The target is a homeobox domain-containing protein from Rotaria, possibly a single domain of it.

Target sequence: MAFYGLNPDLLAQCARKFAQAEQKFTNEQLEYLRQYYTVNKYPLSHDFQAIAKQWNIDDFHFNISLDYWFLGRRMAEQEIVERRDQGRIAAA

Starting nanobody, numbered sequentially rather than by an antibody scheme: QLQLVESGGGLVQAGGSMRLSCAASGSISSFMMGWHRQAPGKQRELVAAIIVGLTNYDDSVKGRFTISRDNTKNTVYLQMNSLKVEDTAVYYCARNDLVLNEPDYWGQGTQVTVSS

In silico complex, binder last:
Amino acid sequence: MAFYGLNPDLLAQCARKFAQAEQKFTNEQLEYLRQYYTVNKYPLSHDFQAIAKQWNIDDFHFNISLDYWFLGRRMAEQEIVERRDQGRIAAA
Amino acid sequence: QLQLVESGGGLVQAGGSMRLSCAASGSISSFMMGWHRQAPGKQRELVAAIIVGLTNYDDSVKGRFTISRDNTKNTVYLQMNSLKVEDTAVYYCARNDLVLNEPDYWGQGTQVTVSS
Repeated sequence: MAFYGLNPDLLAQCARKFAQAEQKFTNEQLEYLRQYYTVNKYPLSHDFQAIAKQWNIDDFHFNISLDYWFLGRRMAEQEIVERRDQGRIAAA
Repeated sequence: QLQLVESGGGLVQAGGSMRLSCAASGSISSFMMGWHRQAPGKQRELVAAIIVGLTNYDDSVKGRFTISRDNTKNTVYLQMNSLKVEDTAVYYCARNDLVLNEPDYWGQGTQVTVSS
């Protein structure tokens, strides 16, 4: 299954960046992010800044880690959705 | 509707450099952005892609072209160095939604002509 025209190496890099981002965040931060994702799956730069500010972080690299985390979440969710849709079509 | 407008193309001698810009009318920060090109008589091909800070390039341009983005200006760039006659093409900016398997928005294109 091709993912947005990405080659396997780029997809693997995205997965590594997501894993690195998860290691950077505390468990409390991850719980917050999982909840936030249910409301806003496409945060903008100012959203990332607001998220980091609540943790007293004003760091461009931290905001990039947030960006990679949301990217990885969307990629994982897209694969789950595609599996369910294929199953529903086959069951109909 | 998102609009993408390319600029910066023109005539350049082989070995020269050129920078293309792609201005977006809305946010592009969470999307994959790409530069594609179409040479006369050929199919359109992906040249470079950027998603967040990760980049990927067609083998024919690796080491010569650099894709970058400025999310505060909603702009994507393609820096082209060591240009070859074979790089002559119309260059298109495109955006992919992670849900779609192909770009959902295209620019109108900018001509790049490399003379020997």

Every structure and binding outcome here comes from prediction, not measurement.

The starting nanobody is our first baseline. The swap Leu54Gln changes a CDR2 leucine that rests against the target's Leu10, Gln13, Cys14, Lys17 and Tyr68. For this variant, we'd expect binding to be weaker than the baseline's. No reliable pose emerges, but a polar amide plausibly suits this partly hydrophobic patch less well.

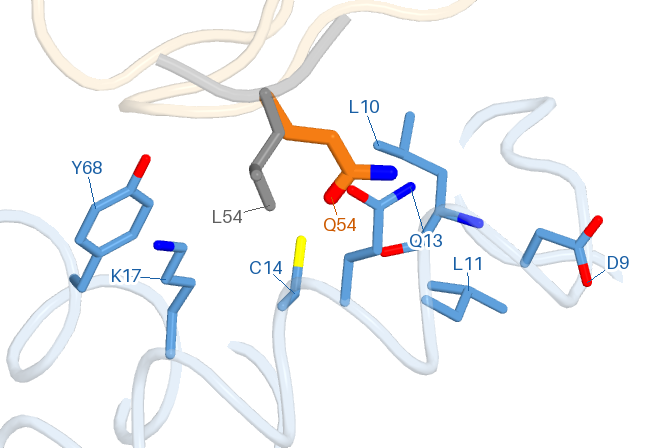
Leu54Gln laid onto the baseline's pose, with the old side chain gray, the new one orange and target residues, including Leu10, Cys14 and Tyr68, blue. Dashes in these pictures mark polar contacts in a single prediction; the text counts only contacts that most of the models share.

Leu54Ala trims the same leucine to a methyl group. Predicted recognition of the target is poorer than in the baseline. The complex cannot be modelled with confidence, though alanine is probably too short to span the patch.

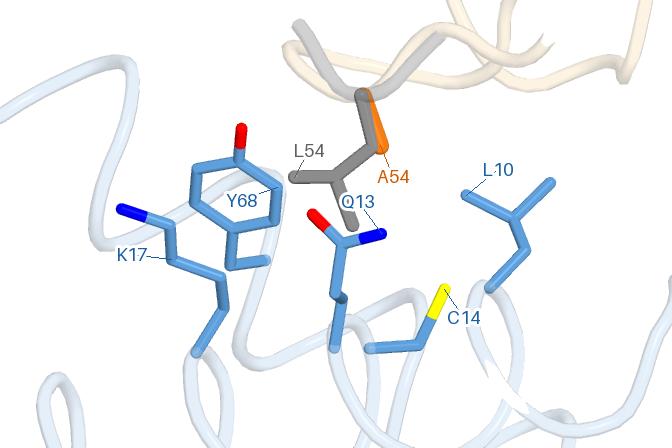
Leu54Ala laid onto the baseline's pose, among target Leu10, Gln13, Cys14, Lys17 and Tyr68.

Leu54Met offers that patch a flexible, unbranched hydrophobic chain. The swap is predicted to hinder binding, again without a dependable pose. Together, the three replacements suggest that leucine's shape matters as well as its hydrophobicity.

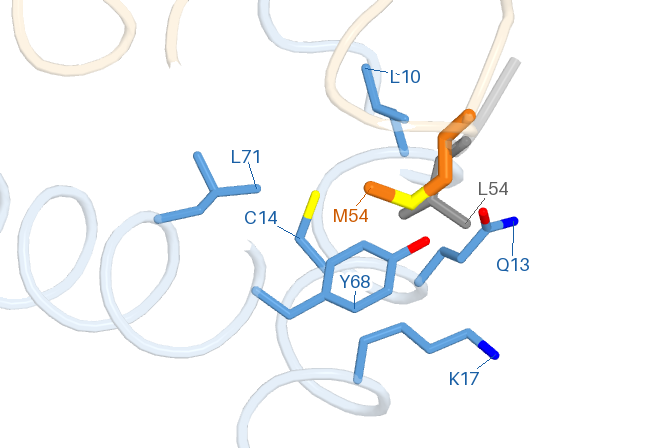
Leu54Met near target Leu10, Cys14, Tyr68 and Leu71.

Ser30Phe replaces a CDR1 serine that hydrogen-bonds to the backbone of target Pro43 and, through its own backbone, to target Arg74. We'd expect weaker binding than the baseline's. The variant's placement is uncertain, but losing the hydroxyl and accommodating a bulky ring may both be costly.

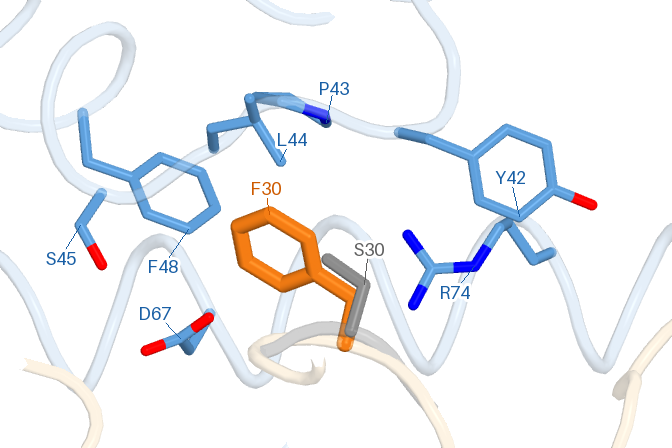
Ser30Phe near target Tyr42, Pro43, Leu44 and Arg74.

Leu100Ile alters a CDR3 residue that only grazes target Tyr4. Predicted recognition is about equal to that of the baseline, which stays in place. Isoleucine finds no lasting contact, so moving the branch probably matters little.

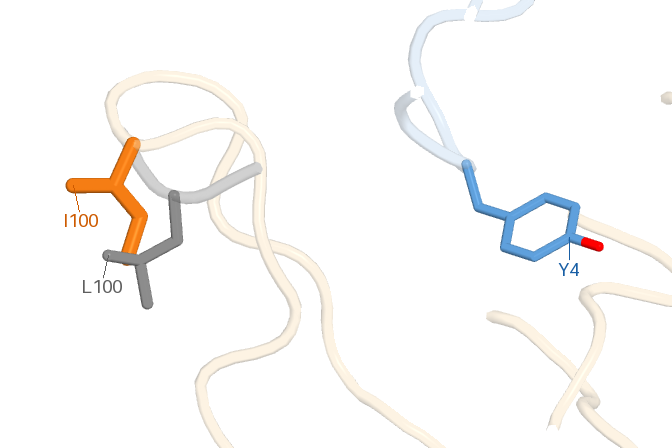
Leu100Ile with target Tyr4.

Leu100Lys puts a positive charge at the same peripheral position. For this binder, the swap is predicted to help binding, and it joins the baseline. Lysine itself has no steady partner, so the benefit may be indirect. Binder Met32 gains contact with target Gly5, and framework His36 and Leu46 with target Tyr4, while binder Leu98 leaves target Phe3 and Leu71.

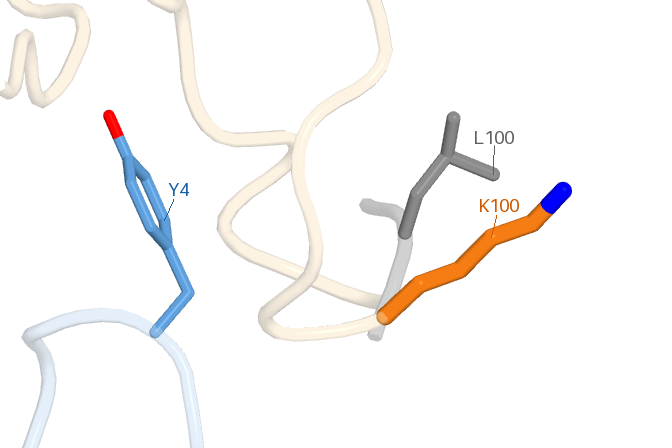
Leu100Lys with target Tyr4.

Asn96Tyr replaces a CDR3 asparagine that hydrogen-bonds to the backbone of target Tyr4. We'd expect this variant to bind more weakly than the baseline. Tyrosine lies against target Leu6, but the bond to Tyr4 goes, as do binder Ser30's bond to target Asp67 and binder Met32's contact with target Gly5. The new packing apparently fails to repay those losses.

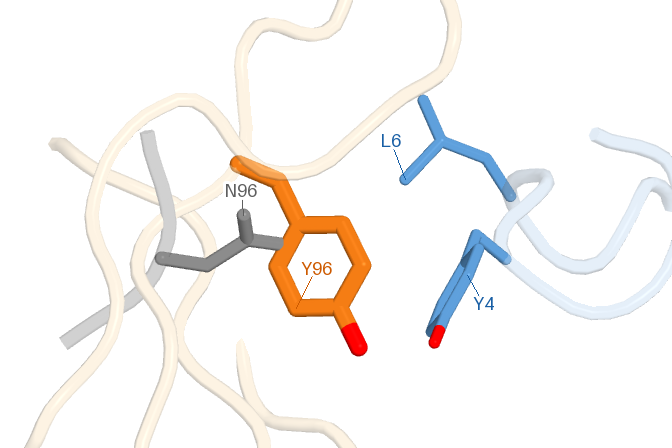
Asn96Tyr with target Tyr4 and Leu6.

Phe31Pro changes a CDR1 residue that touched target Tyr42 at the start but has no stable contact in the current baseline. Predicted recognition improves, and the swap is kept. Proline has no steady partner either, but binder Ser29 now meets target Tyr42, perhaps because proline restrains the loop in a useful shape.

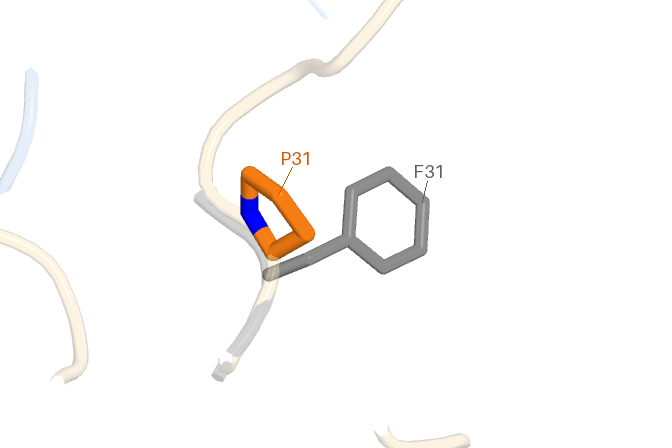
Phe31Pro, with no target residue close enough to draw.

Asn96Tyr is now tried alongside Pro31, with the asparagine still bonded to the backbone of target Tyr4. The swap is predicted to hinder binding. Tyrosine again meets target Leu6, and binder Met32 loses target Gly5. Binder Arg44 gains target Tyr4 and binder Leu98 gains target Leu71 and Met75, yet the lost hydrogen bond seems to count for more.

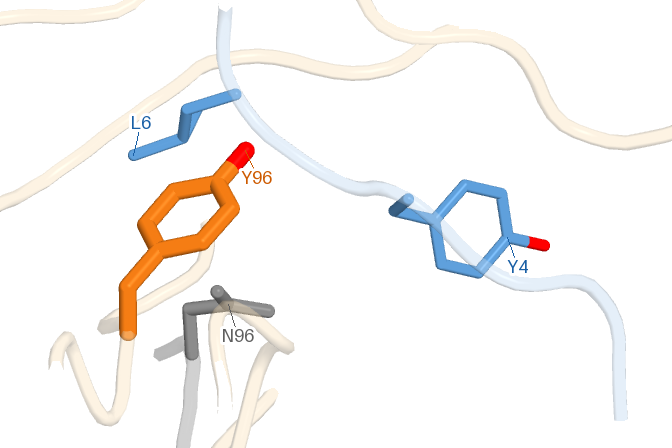
Asn96Tyr beside target Tyr4 and Leu6.

Met32Asp, Asn56Tyr and Lys100Arg come together. In the baseline, Met32 in CDR1 lies against target Gly5 and Leu6, Asn56 in CDR2 brushes target Phe3, Gly5, Asn7 and Leu10, and Lys100 has no regular partner. We'd expect far weaker binding than the baseline's. No trustworthy pose results. A charge beside target Leu6 is a plausible cause, but the three effects cannot be separated.

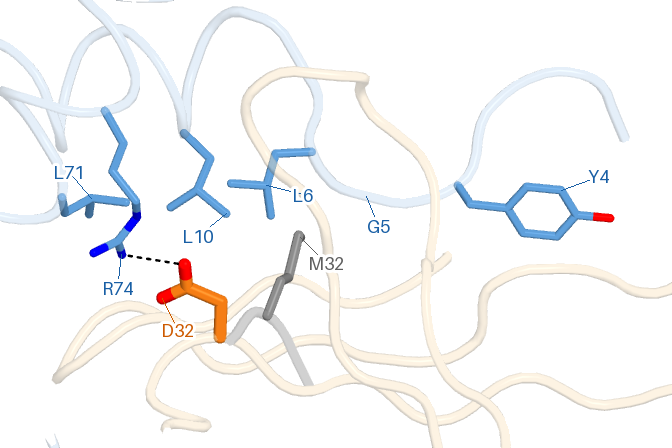
Met32Asp near target Gly5, Leu6, Leu10 and Leu71.

Another variant combines Gly53Asp, Asn56Gln and Glu102Arg. Gly53 in CDR2 bonds through its backbone to target Tyr68, Asn56 makes the light contacts just described, and Glu102 in CDR3 skims target Tyr4. Predicted recognition improves, and all three swaps enter the baseline.

Asp53 hydrogen-bonds to target Tyr68, Gln56 rests on target Asn7 and bonds to its backbone, and Arg102 still only skims Tyr4. Binder Ile28, Pro31 and Met32 gain target Tyr42, Leu71 and Met75, respectively, while Met32 leaves target Gly5 and Leu6 and binder Ile51 leaves Leu71. The CDR2 hydrogen bonds may contribute, though no single swap can be credited.

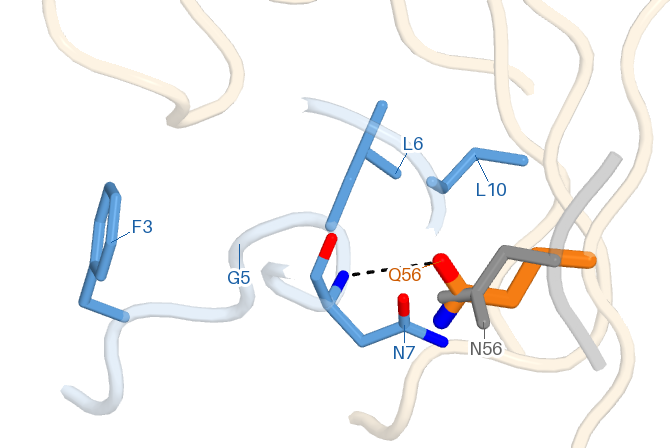
Asn56Gln near target Gly5, Leu6, Asn7 and Leu10.

Ser29Asn, Val52Leu and Asp97Leu span all three CDRs. Ser29 lightly touches the target's Tyr42 to Leu44 loop, Val52 sits on target Ile64, Asp67 and Tyr68, and Asp97 hydrogen-bonds to target Gln78 near the like-charged Glu82. The combination is predicted to hinder binding.

The pose shifts: Asn29 meets target Leu44, Leu52 loses Ile64, and Leu97 merely grazes target Tyr42 and Arg74. Other binder residues gain contacts at target Gly5 and Leu6 but lose them at Tyr42, Arg74 and Met75. The larger Leu52 might fit the helix poorly, although it is not tested alone.

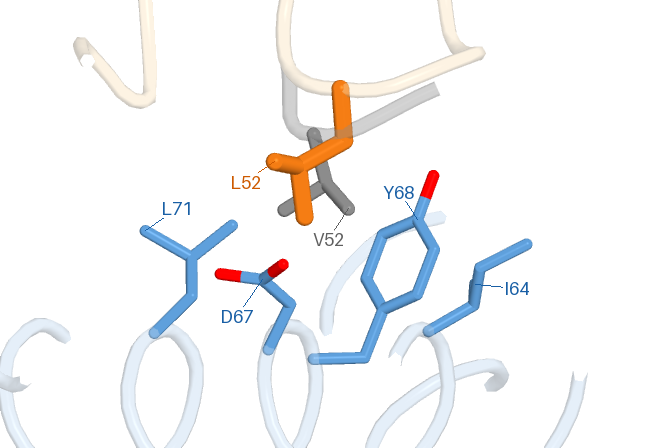
Val52Leu with target Ile64, Asp67, Tyr68 and Leu71.

Ser29Tyr, Ile51Val and Leu54Phe change that same serine and two CDR2 residues. Ile51 contacts target Leu6 and Leu10 and bonds through its backbone to Tyr68, while Leu54 occupies its patch around target Cys14. We'd expect weaker binding than the baseline's.

Tyr29 reaches target Leu44, Val51 keeps the backbone bond but packs against Cys14, and Phe54 retains only Leu10 and Gln13. Binder Arg69 gains a salt bridge to target Asp67, but contacts with target Arg74, Met75 and Glu82 are lost. A poorer fit at position 54 would agree with the single swaps there.

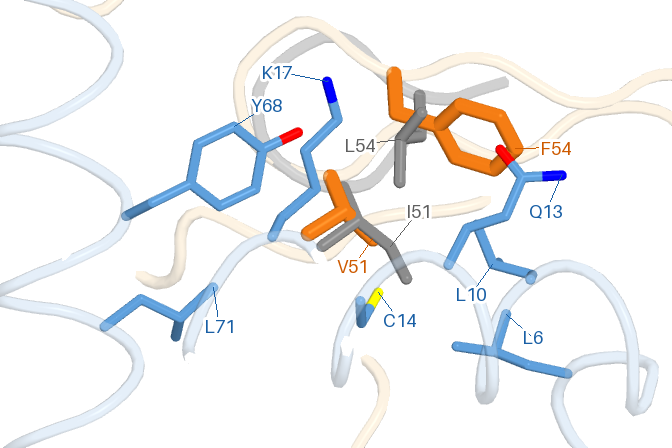
Leu54Phe and Ile51Val near target Leu10, Gln13, Cys14 and Tyr68.

Asp97Ser removes the carboxylate that bonds to target Gln78 and lies near target Glu82. Predicted recognition is about equal to the baseline's, so Asp97 stays. Serine holds no steady contact, and relief of charge repulsion may offset the missing bond.

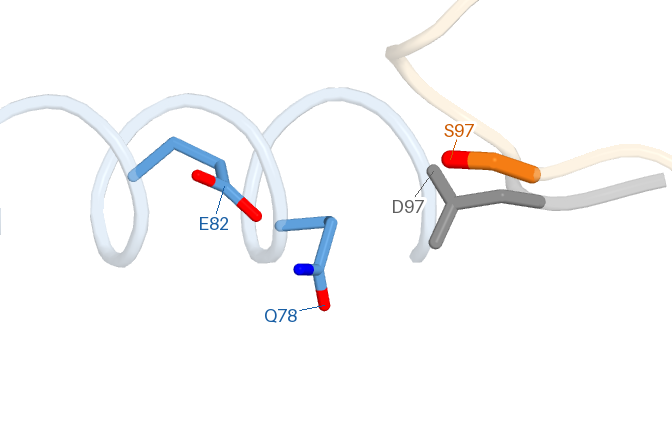
Asp97Ser with target Gln78 and Glu82.

Val99Ala shortens a CDR3 side chain lying along target Met75, Gln78, Glu79 and Glu82. The swap is predicted to be binding-neutral and is not kept. Alanine only brushes that helix, and some packing elsewhere goes too. New contacts may compensate, including a salt bridge from binder Asp97 to target Arg74 and a bond from binder Gln56 to the backbone of target Gly5.

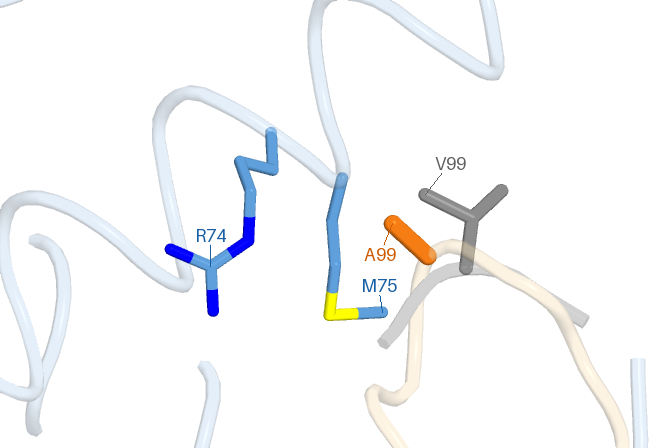
Val99Ala near target Arg74 and Met75, with the baseline laid onto the variant's pose.

Ile51Asn, Asp53Ser and Arg102His change, respectively, the residues that pack against target Leu6 and Leu10, bond to Tyr68 and skim Tyr4. We'd expect binding to be far weaker than the baseline's. There is no reliable pose to inspect, but making position 51 polar while altering a partner of Tyr68 could undermine the CDR2 interface.

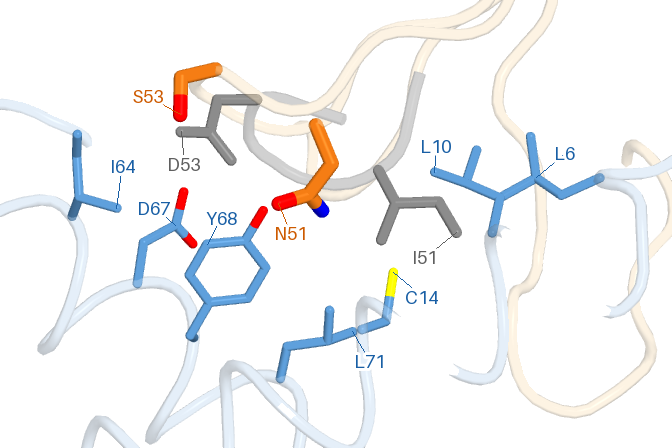
Ile51Asn and Asp53Ser near target Leu6, Leu10, Cys14 and Tyr68.

Asp53Gly, Leu54His and Leu98Glu alter that same aspartate, the leucine beside target Cys14, and a CDR3 leucine resting on target Arg74 and Met75. Predicted recognition is far poorer than in the baseline.

Gly53's backbone and His54 both bond to target Tyr68, and Glu98 touches target Leu71 and forms a salt bridge with Arg74. However, His54 misses Cys14, binder positions 32 and 98 leave Met75, and binder Asp97 loses its bond to target Gln78. The new polar contacts probably cannot replace the hydrophobic packing, though the blame cannot be divided among the swaps.

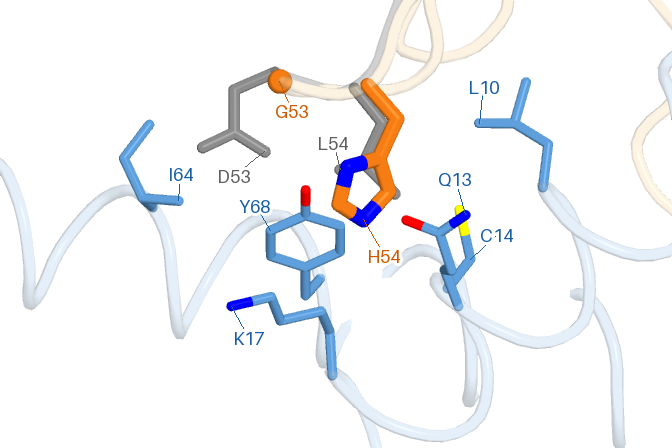
Leu54His and Asp53Gly near target Leu10, Cys14, Lys17 and Tyr68.

Asn96Tyr returns on the current baseline, where the asparagine only lightly touches target Tyr4 and Leu6. For this binder, the swap is predicted to help binding greatly, and it is kept. Tyrosine again packs against Leu6. Binder Asp53 adds packing with target Tyr68, binder Arg69 forms a salt bridge with target Asp67, and binder Leu98 moves from target Arg74 to Leu71. Some packing at target Met75 and Glu82 is lost. The likely difference from the earlier attempts is that Asn96 no longer has a hydrogen bond to give up.

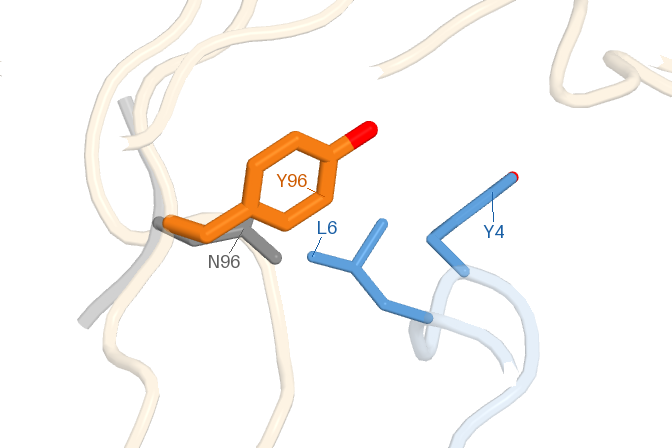
Asn96Tyr alongside target Tyr4 and Leu6.

This variant is the best overall and is predicted to bind far better than the start. It carries Phe31Pro, Gly53Asp, Asn56Gln, Asn96Tyr, Leu100Lys and Glu102Arg, and its interface is modelled with confidence.

Final sequence: QLQLVESGGGLVQAGGSMRLSCAASGSISSPMMGWHRQAPGKQRELVAAIIVDLTQYDDSVKGRFTISRDNTKNTVYLQMNSLKVEDTAVYYCARYDLVKNRPDYWGQGTQVTVSS

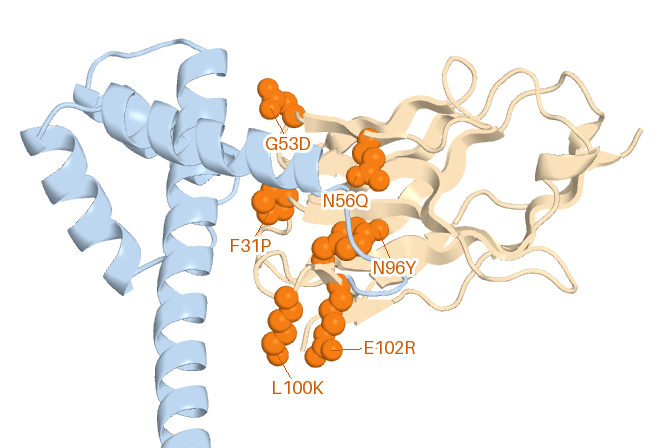
The final complex, with the target pale blue, the binder pale orange and side chains that differ from the start as orange spheres.

The predictions favor a hydrophobic CDR2 against the target helices bearing Leu10, Cys14 and Tyr68. Binder Leu54 has the clearest support, while the case for Ile51 and Val52 rests on combined swaps. Beside them, the polar Asp53 and Gln56, introduced together with Arg102, hydrogen-bond to target Tyr68 and Asn7. In CDR1, the predictions prefer a small serine at 30 and proline at 31.

In CDR3, they favor Tyr96 against target Leu6, but only in the setting where it displaces no hydrogen bond. The best design also keeps hydrophobic Leu98 on target Leu71 and Met75 and pairs Lys100 with target Glu82, while positions 97 and 99 each tolerate a smaller residue. The changes to avoid, on these predictions, are replacing Leu54, putting a bulky ring at 30, and combinations that make binder positions 32, 51 or 98 polar or charged.